This site on a DUF370 domain-containing protein from Bacillales poses a mixed chemical problem: a binder must cover greasy side chains on the target's strands while accommodating the acidic and basic residues around them. The binder here is a nanobody. None of these designs has been made or assayed, so all structures and outcomes are computed.

Target sequence: MYVDVGFSNYVEANKIVTISRPDSSPIRRMAQKAKEEGRYIDLTQGKKTRSVIVSSDQKGTIIIGSAVQTSTIISRLDRARAKYDSASIGEIKTLELIGEGSSEQ

Starting nanobody: EVQLQASGGGLVQAGGSLRLSCAASRSLSSFDSTGWYRQAPGKQRELVASIYGNILLVYPDSVKGRFAISRDNAENTVYLQMNSLKPEDTAVYYCNTSINLRLHFWGQGTQVTVSS

Here is the predicted structure of the unmutated complex.
């Protein structure tokens, strides 16, 4: 189940650890360390970073900078989870890509 | 040393499909990212699709909904499925992998030509 985090870039929802504003002290330190280690992915296309997504799998952690506000990503994630819960009841499998489709910014 | 061999390019009519393949000389699981880039004459090389671990898929708007990246770890091969091809998609396509998202390895390109 993938969630659009801006500009048609998709994150696996089950790998998201946290979604935070970029200016909190723990997140700033985490993002800076990730940049130094080459594990920070900037998906803002030069626009202001509005959210920082901490994600992880068995190979490790990547930190994602997004120009989409945290509340918007959380809303997309909640919508995806609601569709998943409905699909589990009805056994309807939607595309794993979740977002506003091609009309999304 | 990492060797990448891209193949599957060719001439296709607008609206058609192609699948590109990129065979890696070692296990794809040893890379942190794998992706496809393209370069048309007189233009800068641009990202077409990439996979970061099991976490993130990246596509530019120009290929959204038409291209899909995938990989087969058993065959050490990365694929790019290209559907609804347009003349604007004409370019040399390159595959790329990375270690620590910083050390990048490039394959030779494969020419894709889309006729109107």
């Amino acid at each position: 189940m993938y969630v659009d985090v801006g500009f048609s870039n998709y994150v696996e929802a089950n790998k998201i650890v946290t979604i935070s504003r970029p200016d909190s002290s723990p997140i700033r330190r985490m993002a800076q360390k990730a940049k130094e280690e080459g594990r920070y992915i900037d998906l803002t296309q030069g626009k202001k970073t509005r959210s920082v997504i901490v994600s992880s799998d068995q190979k490790g952690t990547i930190i994602i900078g997004s120009a989409v506000q945290t509340s918007t990503i959380i809303s997309r994630l909640d919508r995806a989870r609601a569709k998943y819960d409905s699909a589990s009841i009805g056994e309807i499998k939607t595309l794993e890509l979740i977002g506003e489709g091609s009309s999304e910014q | 040393e990492v060797q990448l061999q891209a193949s599957g390019g060719g001439l296709v009519q607008a609206g058609g499909s192609l699948r590109l393949s990129c065979a890696a000389s070692r296990s794809l699981s040893s890379f942190d990212s794998t992706g496809w880039y393209r370069q048309a004459p007189g233009k800068q090389r641009e990202l077409v699709a990439s996979i970061y671990g099991n976490i993130l898929l990246v596509y530019p708007d120009s290929v959204k909904g038409r291209f899909a990246i995938s990989r087969d770890n058993a065959e050490n091969t990365v694929y790019l499925q290209m559907n609804s091809l347009k003349p604007e998609d004409t370019a040399v396509y390159y595959c790329n992998t990375s270690i620590n998202l910083r050390l990048h390895f490039w394959g030779q390109g494969t020419q894709v030509t889309v006729s109107s």

Numbering runs sequentially along each chain and follows no antibody scheme. Residues belong to the nanobody unless marked as the target's.

In the starting model, CDR2 pairs its backbone with target Tyr10 and Glu12 and covers nearby hydrophobic residues. CDR1 meets target Lys59, and CDR3 reaches target Glu36 and Glu37. Each candidate is built on, and compared with, the current lead, initially this starting design.

## Candidate 1

What do T34V, G53N and H104Q do? Gly53 in CDR2 grazes target Asp57, while Thr34 (CDR1) and His104 (CDR3) make no lasting contact.

Prediction: The candidate scores below the starting design, which stays. No reliable pose emerges, so contacts cannot explain the loss.

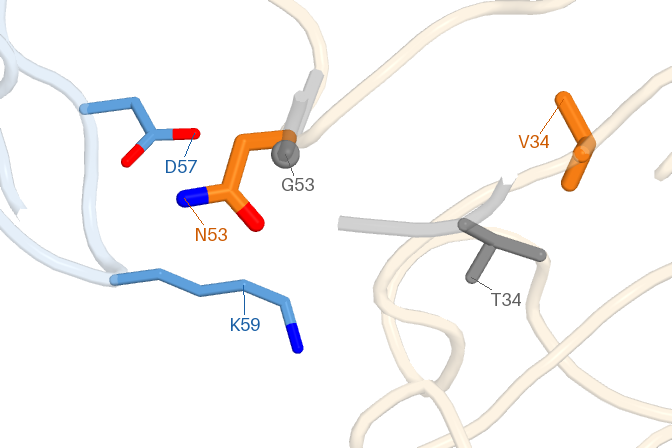
G53N and T34V with target Asp57 and Lys59; close-ups show old side chains in gray, new ones in orange and target residues in blue. These views use one predicted model apiece and draw its polar contacts as dashes; the text follows the consensus of the predictions, so the two can differ.

## Candidate 2

How do S29F, S30D and G53R fare? In CDR1, Ser29 makes a backbone hydrogen bond to target Lys59, which Ser30 only brushes. Gly53 lies beside target Asp57.

Prediction: Predicted affinity is higher, and this becomes the current lead. Arg53 forms a salt bridge with target Asp57, rests against target Lys59 and hydrogen-bonds to the backbone of target Gly60. Positions 29 and 30 keep their contacts, and Phe31 gains a backbone bond to target Lys59. Arginine's charge pairing plausibly helps, though no mutation is tested alone.

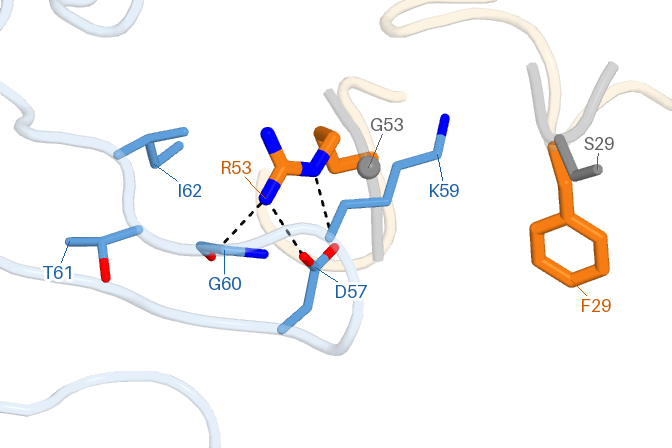
G53R and S29F with target Asp57, Lys59 and Gly60.

## Candidate 3

What follows from Y52S and L56Y in CDR2? Tyr52 and Leu56 both lie against target Ile41, and Leu56 also meets target Leu43.

Prediction: The pair is predicted to be very harmful, leaving no dependable pose. Serine may cover too little of this greasy patch, and tyrosine may fit poorly in leucine's place.

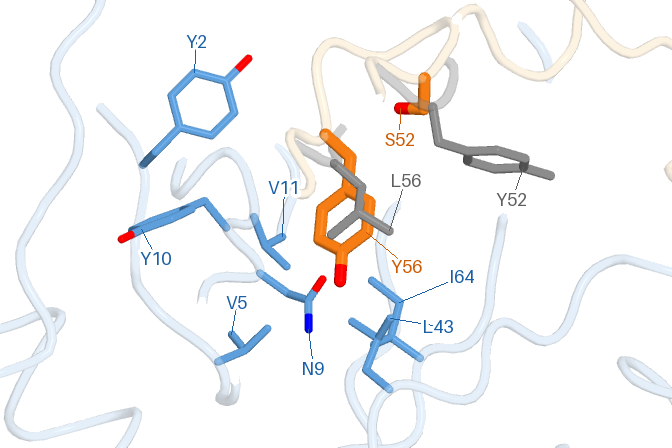
L56Y and Y52S laid onto the lead's pose, with target Tyr10, Leu43 and Ile64.

## Candidate 4

What happens with R53G and I55E? Arg53 pairs with target Asp57. Ile55 bonds backbone to backbone with target Glu12 and nestles among target Lys15, Ser55, Ser56, Asp57 and Ile62.

Prediction: This scores far below the current lead, and its placement is uncertain. Glycine cannot form the salt bridge, and glutamate probably brings unwelcome charge near the target's acids.

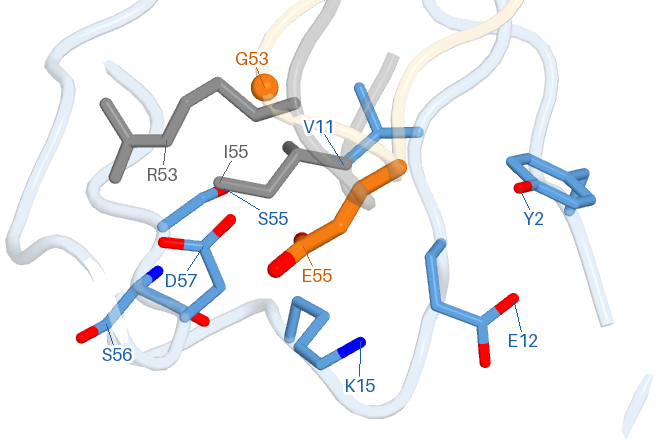
I55E and R53G laid onto the lead's pose, with target Glu12, Lys15 and Asp57.

## Candidate 5

What about I55V and L57R? Ile55 sits against target Ile62 and its neighbours. Leu57, also in CDR2, touches target Tyr2 and pairs with the backbone of target Tyr10.

Prediction: The candidate is predicted to bind worse, without a settled pose. A shorter side chain at 55 and a charged one at 57 may both weaken hydrophobic packing.

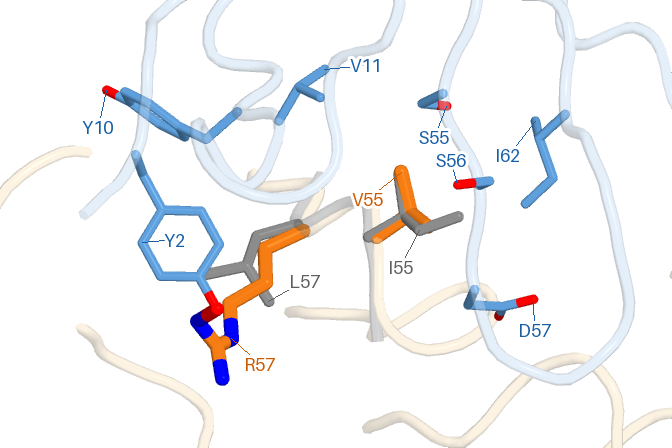
I55V and L57R with target Tyr2, Tyr10 and Ile62.

## Candidate 6

Where do D30S, R53N and H104Q lead? Asp30 skims target Lys59, Arg53 bridges to target Asp57, and His104 has no regular partner.

Prediction: Computed affinity is much lower, and the binding geometry is unresolved. Asparagine lacks arginine's reach and charge, a likely contributor.

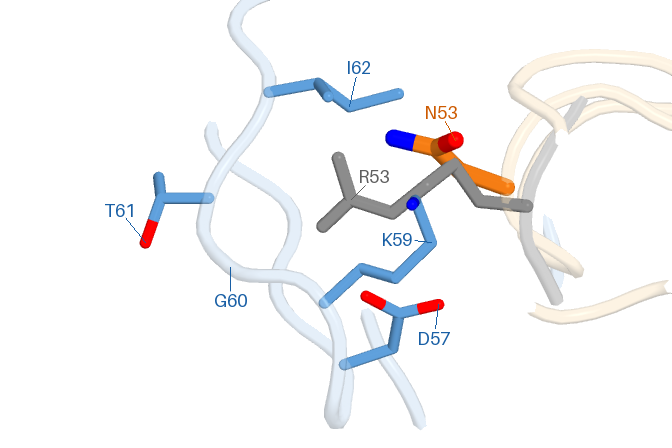
R53N with target Asp57, Lys59 and Gly60.

## Candidate 7

What is the effect of D30S, R53D and I55M? Asp30 lies at the edge of target Lys59, while Arg53 and Ile55 both contact target Asp57.

Prediction: The trio scores far below the current lead and cannot be placed reliably. Aspartate at 53 would face target Asp57, probably turning attraction into repulsion.

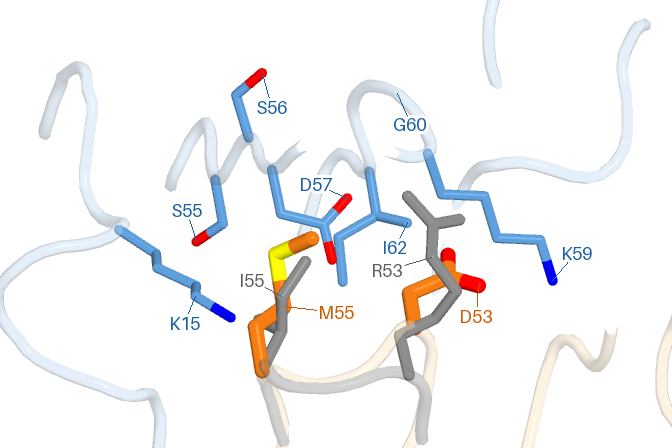
I55M and R53D with target Lys15, Asp57 and Ile62.

## Candidate 8

How do F29D and L101F compare? Phe29 makes a backbone hydrogen bond to target Lys59, and Leu101 in CDR3 hardly reaches target Ile41.

Prediction: This candidate is predicted to bind much better and becomes the current lead. Phe101 lies against target Gly38, Arg39 and Ile62, while Asp29 keeps the backbone bond. CDR2 gains some packing, although Phe31 and Asn54 lose backbone bonds and Tyr52 leaves target Ile62. The ring may fill spare space, and the acid may complement target Lys59; their shares are not separated.

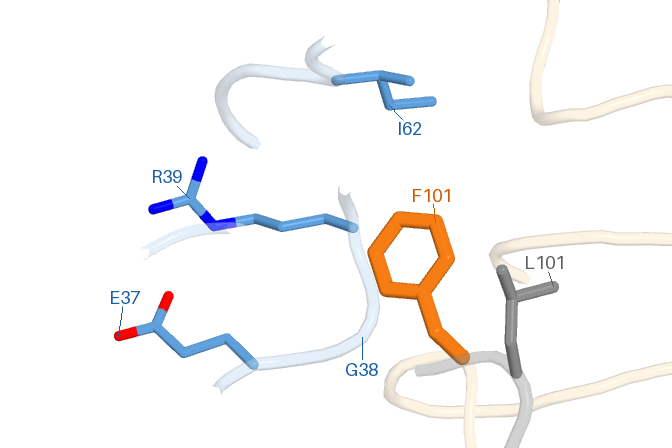
L101F with target Gly38, Arg39 and Ile62, the old binder laid onto the new pose.

## Candidate 9

What comes of N54F and I55Q? Asn54 in CDR2 lightly touches target Tyr2, Glu12, Lys15 and Asp57. Ile55 presses against target Lys15, Ser56, Asp57 and Ile62.

Prediction: Modelled affinity is far lower, with no trustworthy pose. Burying a polar amide at 55 may be costly, and a ring at 54 may crowd its surroundings.

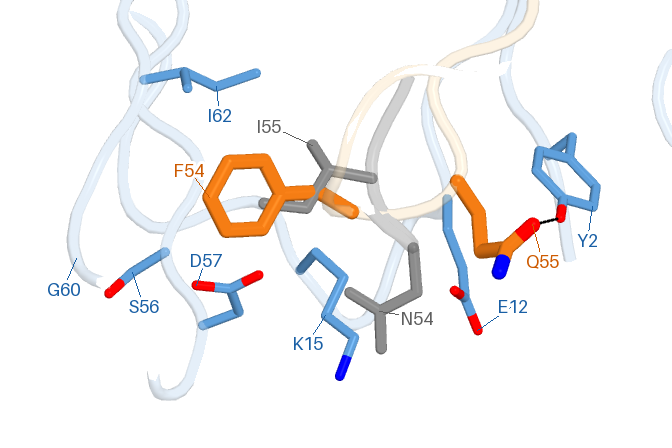
I55Q and N54F with target Glu12, Lys15 and Ile62.

## Candidate 10

What do I55F and V58K change? Ile55 lies among target Lys15, Asp57 and Ile62, and Val58 in CDR2 contacts target Leu43.

Prediction: Together they are predicted to be very harmful. Phe55 keeps the bond to target Glu12, and Lys58 bonds to the backbone of target Phe7. However, the pose shifts: Asp32 loses its salt bridge to target Lys59, Arg53 its bond to target Gly60, and Leu56 its contact with target Ile64. The larger side chains may push the interface out of alignment.

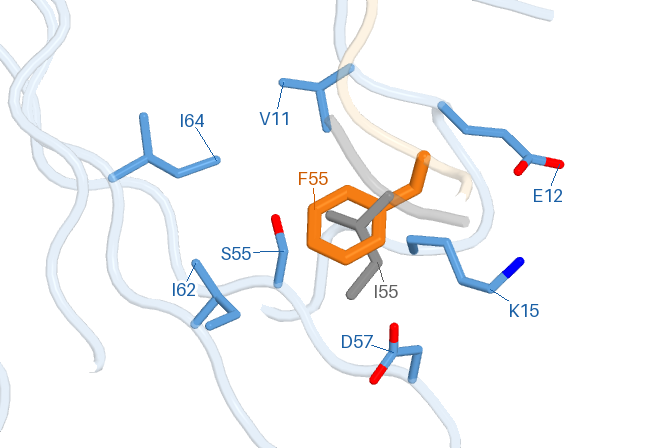
I55F with target Glu12, Lys15 and Ile62.

## Candidate 11

How does the design respond to R53T and R102N? Arg53 pairs with target Asp57. Arg102 in CDR3 hydrogen-bonds to the backbone of target Lys35 and Glu36 and leans on target Glu37.

Prediction: It scores far below the current lead and has no clear pose. Short, neutral residues probably cannot reproduce the arginines' contacts.

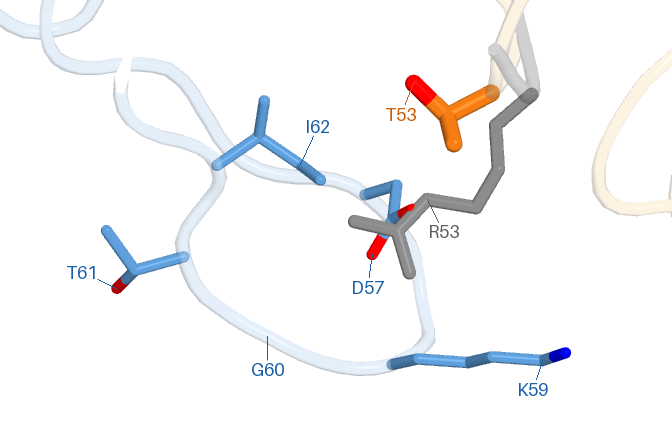
R53T with target Asp57, Lys59 and Gly60.

## Candidate 12

What results from D29Q, D30Q and R102G? Asp29 bonds to target Lys59, Asp30 brushes it, and Arg102 holds the target helix at Lys35 to Glu37.

Prediction: The candidate is predicted to bind much worse. The glutamines preserve those CDR1 contacts, but Gly102 makes no lasting contact. Releasing the helix is a likely cause, and removing negative charge near target Lys59 may add to it.

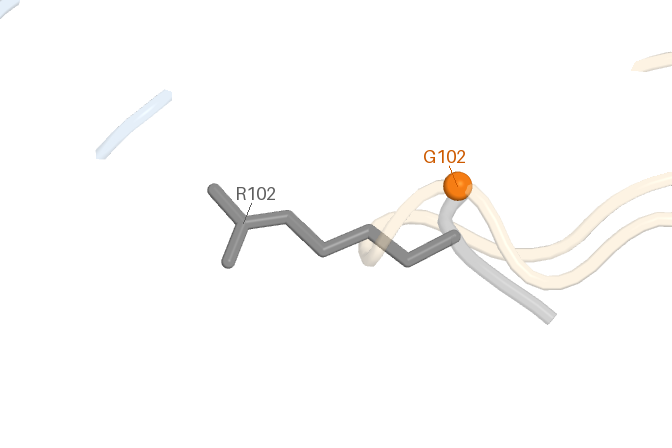
R102G, the old binder laid onto the new pose, with no target residue near enough to draw.

## Candidate 13

What if D32K, Y52T and R53E are combined? Asp32 in CDR1 forms a salt bridge with target Lys59, Tyr52 covers target Ile41, and Arg53 pairs with target Asp57.

Prediction: Expected affinity is far lower, and no convincing pose appears. Both salt bridges would become like-charge pairs, which presumably repel.

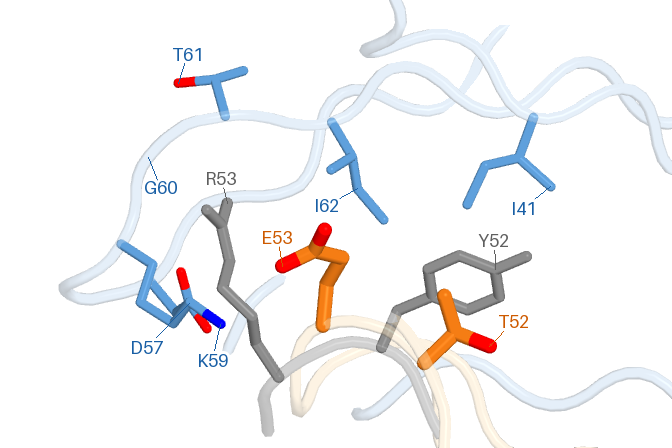
R53E and Y52T with target Ile41, Asp57 and Lys59.

## Candidate 14

How do R53G and F101L turn out? Arg53 engages target Asp57, Lys59, Gly60 and Ile62, while Phe101 covers target Gly38, Arg39 and Ile62.

Prediction: Restoring these starting residues scores far below the current lead. Gly53 only grazes target Asp57, and Leu101 skims target Gly38, Tyr40 and Ile41. The lost salt bridge and ring packing probably account for the drop.

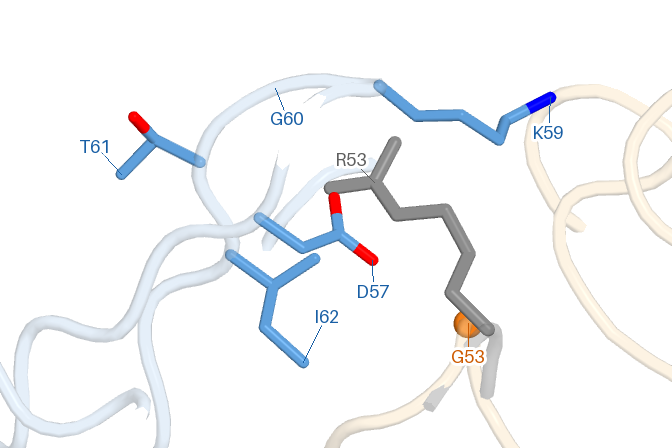
R53G with target Asp57, Gly60 and Ile62.

## Candidate 15

What do N54D and I55M bring? Asn54 has only glancing contacts, including target Glu12 and Lys15, whereas Ile55 is seated against target Lys15, Ser56, Asp57 and Ile62.

Prediction: The pair is predicted to be harmless, scoring about level with the current lead, which stays. Met55 retains isoleucine's contacts and adds target Ser55, Asp54 remains peripheral, and Arg53 loses its bond to target Gly60. Flexible, nonpolar methionine seems to suit this space.

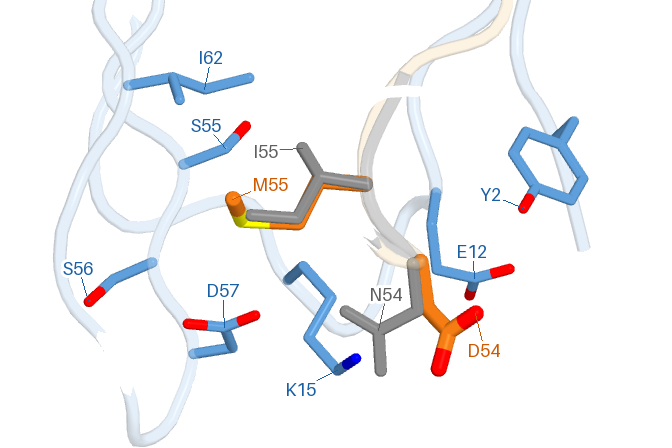
I55M and N54D with target Glu12, Lys15, Ser55 and Ile62.

## Candidate 16

What happens when CDR1 takes D29E, D30W and F31E? Asp29 has a backbone bond to target Lys59, which Asp30 and Phe31 scarcely touch.

Prediction: Predicted affinity is much lower. Trp30 meets target Asp57 and Gln58 and takes over the backbone bond to target Lys59, but neither glutamate holds a contact, and Arg102 loses its bond to target Lys35. These exchanges do not readily explain so large a drop.

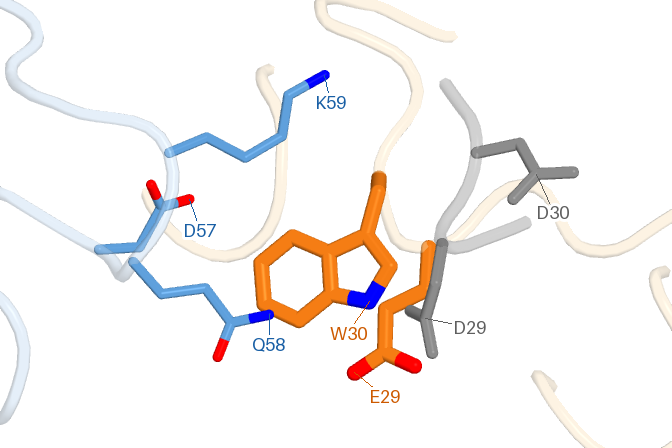
D30W and D29E with target Asp57, Gln58 and Lys59, the old binder laid onto the new pose.

## Candidate 17

How do D29Q, I55Y and L56K perform? Asp29 bonds to target Lys59, Ile55 adjoins target Ile62, and Leu56 covers target Ile41, Leu43 and Ile64.

Prediction: The candidate is predicted to bind far worse, with its pose undetermined. Lysine would put charge on a greasy patch, and tyrosine may be too bulky at 55.

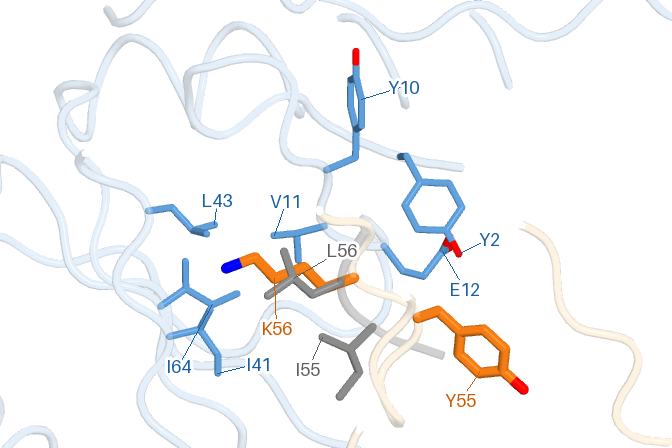
I55Y and L56K laid onto the lead's pose, with target Glu12, Ile41, Leu43 and Ile64.

## What the predictions favor

Candidate 8 is the best design overall, scoring far above the start with a confidently modelled interface. It carries S29D, S30D, G53R and L101F.

Final sequence: EVQLQASGGGLVQAGGSLRLSCAASRSLDDFDSTGWYRQAPGKQRELVASIYRNILLVYPDSVKGRFAISRDNAENTVYLQMNSLKPEDTAVYYCNTSINFRLHFWGQGTQVTVSS

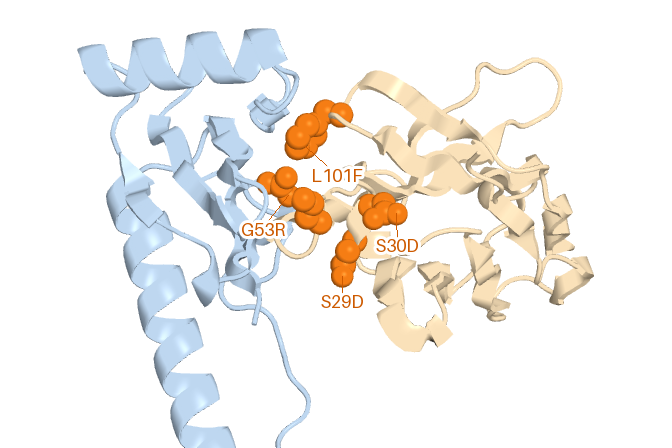
The final complex, with the target pale blue, the binder pale orange and side chains that differ from the start as orange spheres.

The predictions favor a hydrophobic CDR2 centre. Tyr52 and Leu56 cover the patch around target Ile41, while Ile55 and Leu57 pair their backbones with target Glu12 and Tyr10. Position 55 appears to suit a medium-sized nonpolar side chain: isoleucine, or methionine alongside Asp54.

Around that centre, they favor Arg53 opposite target Asp57, Asp32 and perhaps Asp29 near target Lys59, a phenylalanine ring at 101 against target Gly38, Arg39 and Ile62, and Arg102 reaching the target helix.

They disfavor reversing the paired charges, shortening either arginine, putting polar or charged residues in the hydrophobic centre, and placing aromatic rings at 55. Because every candidate combines mutations, each of these single-position preferences remains an inference.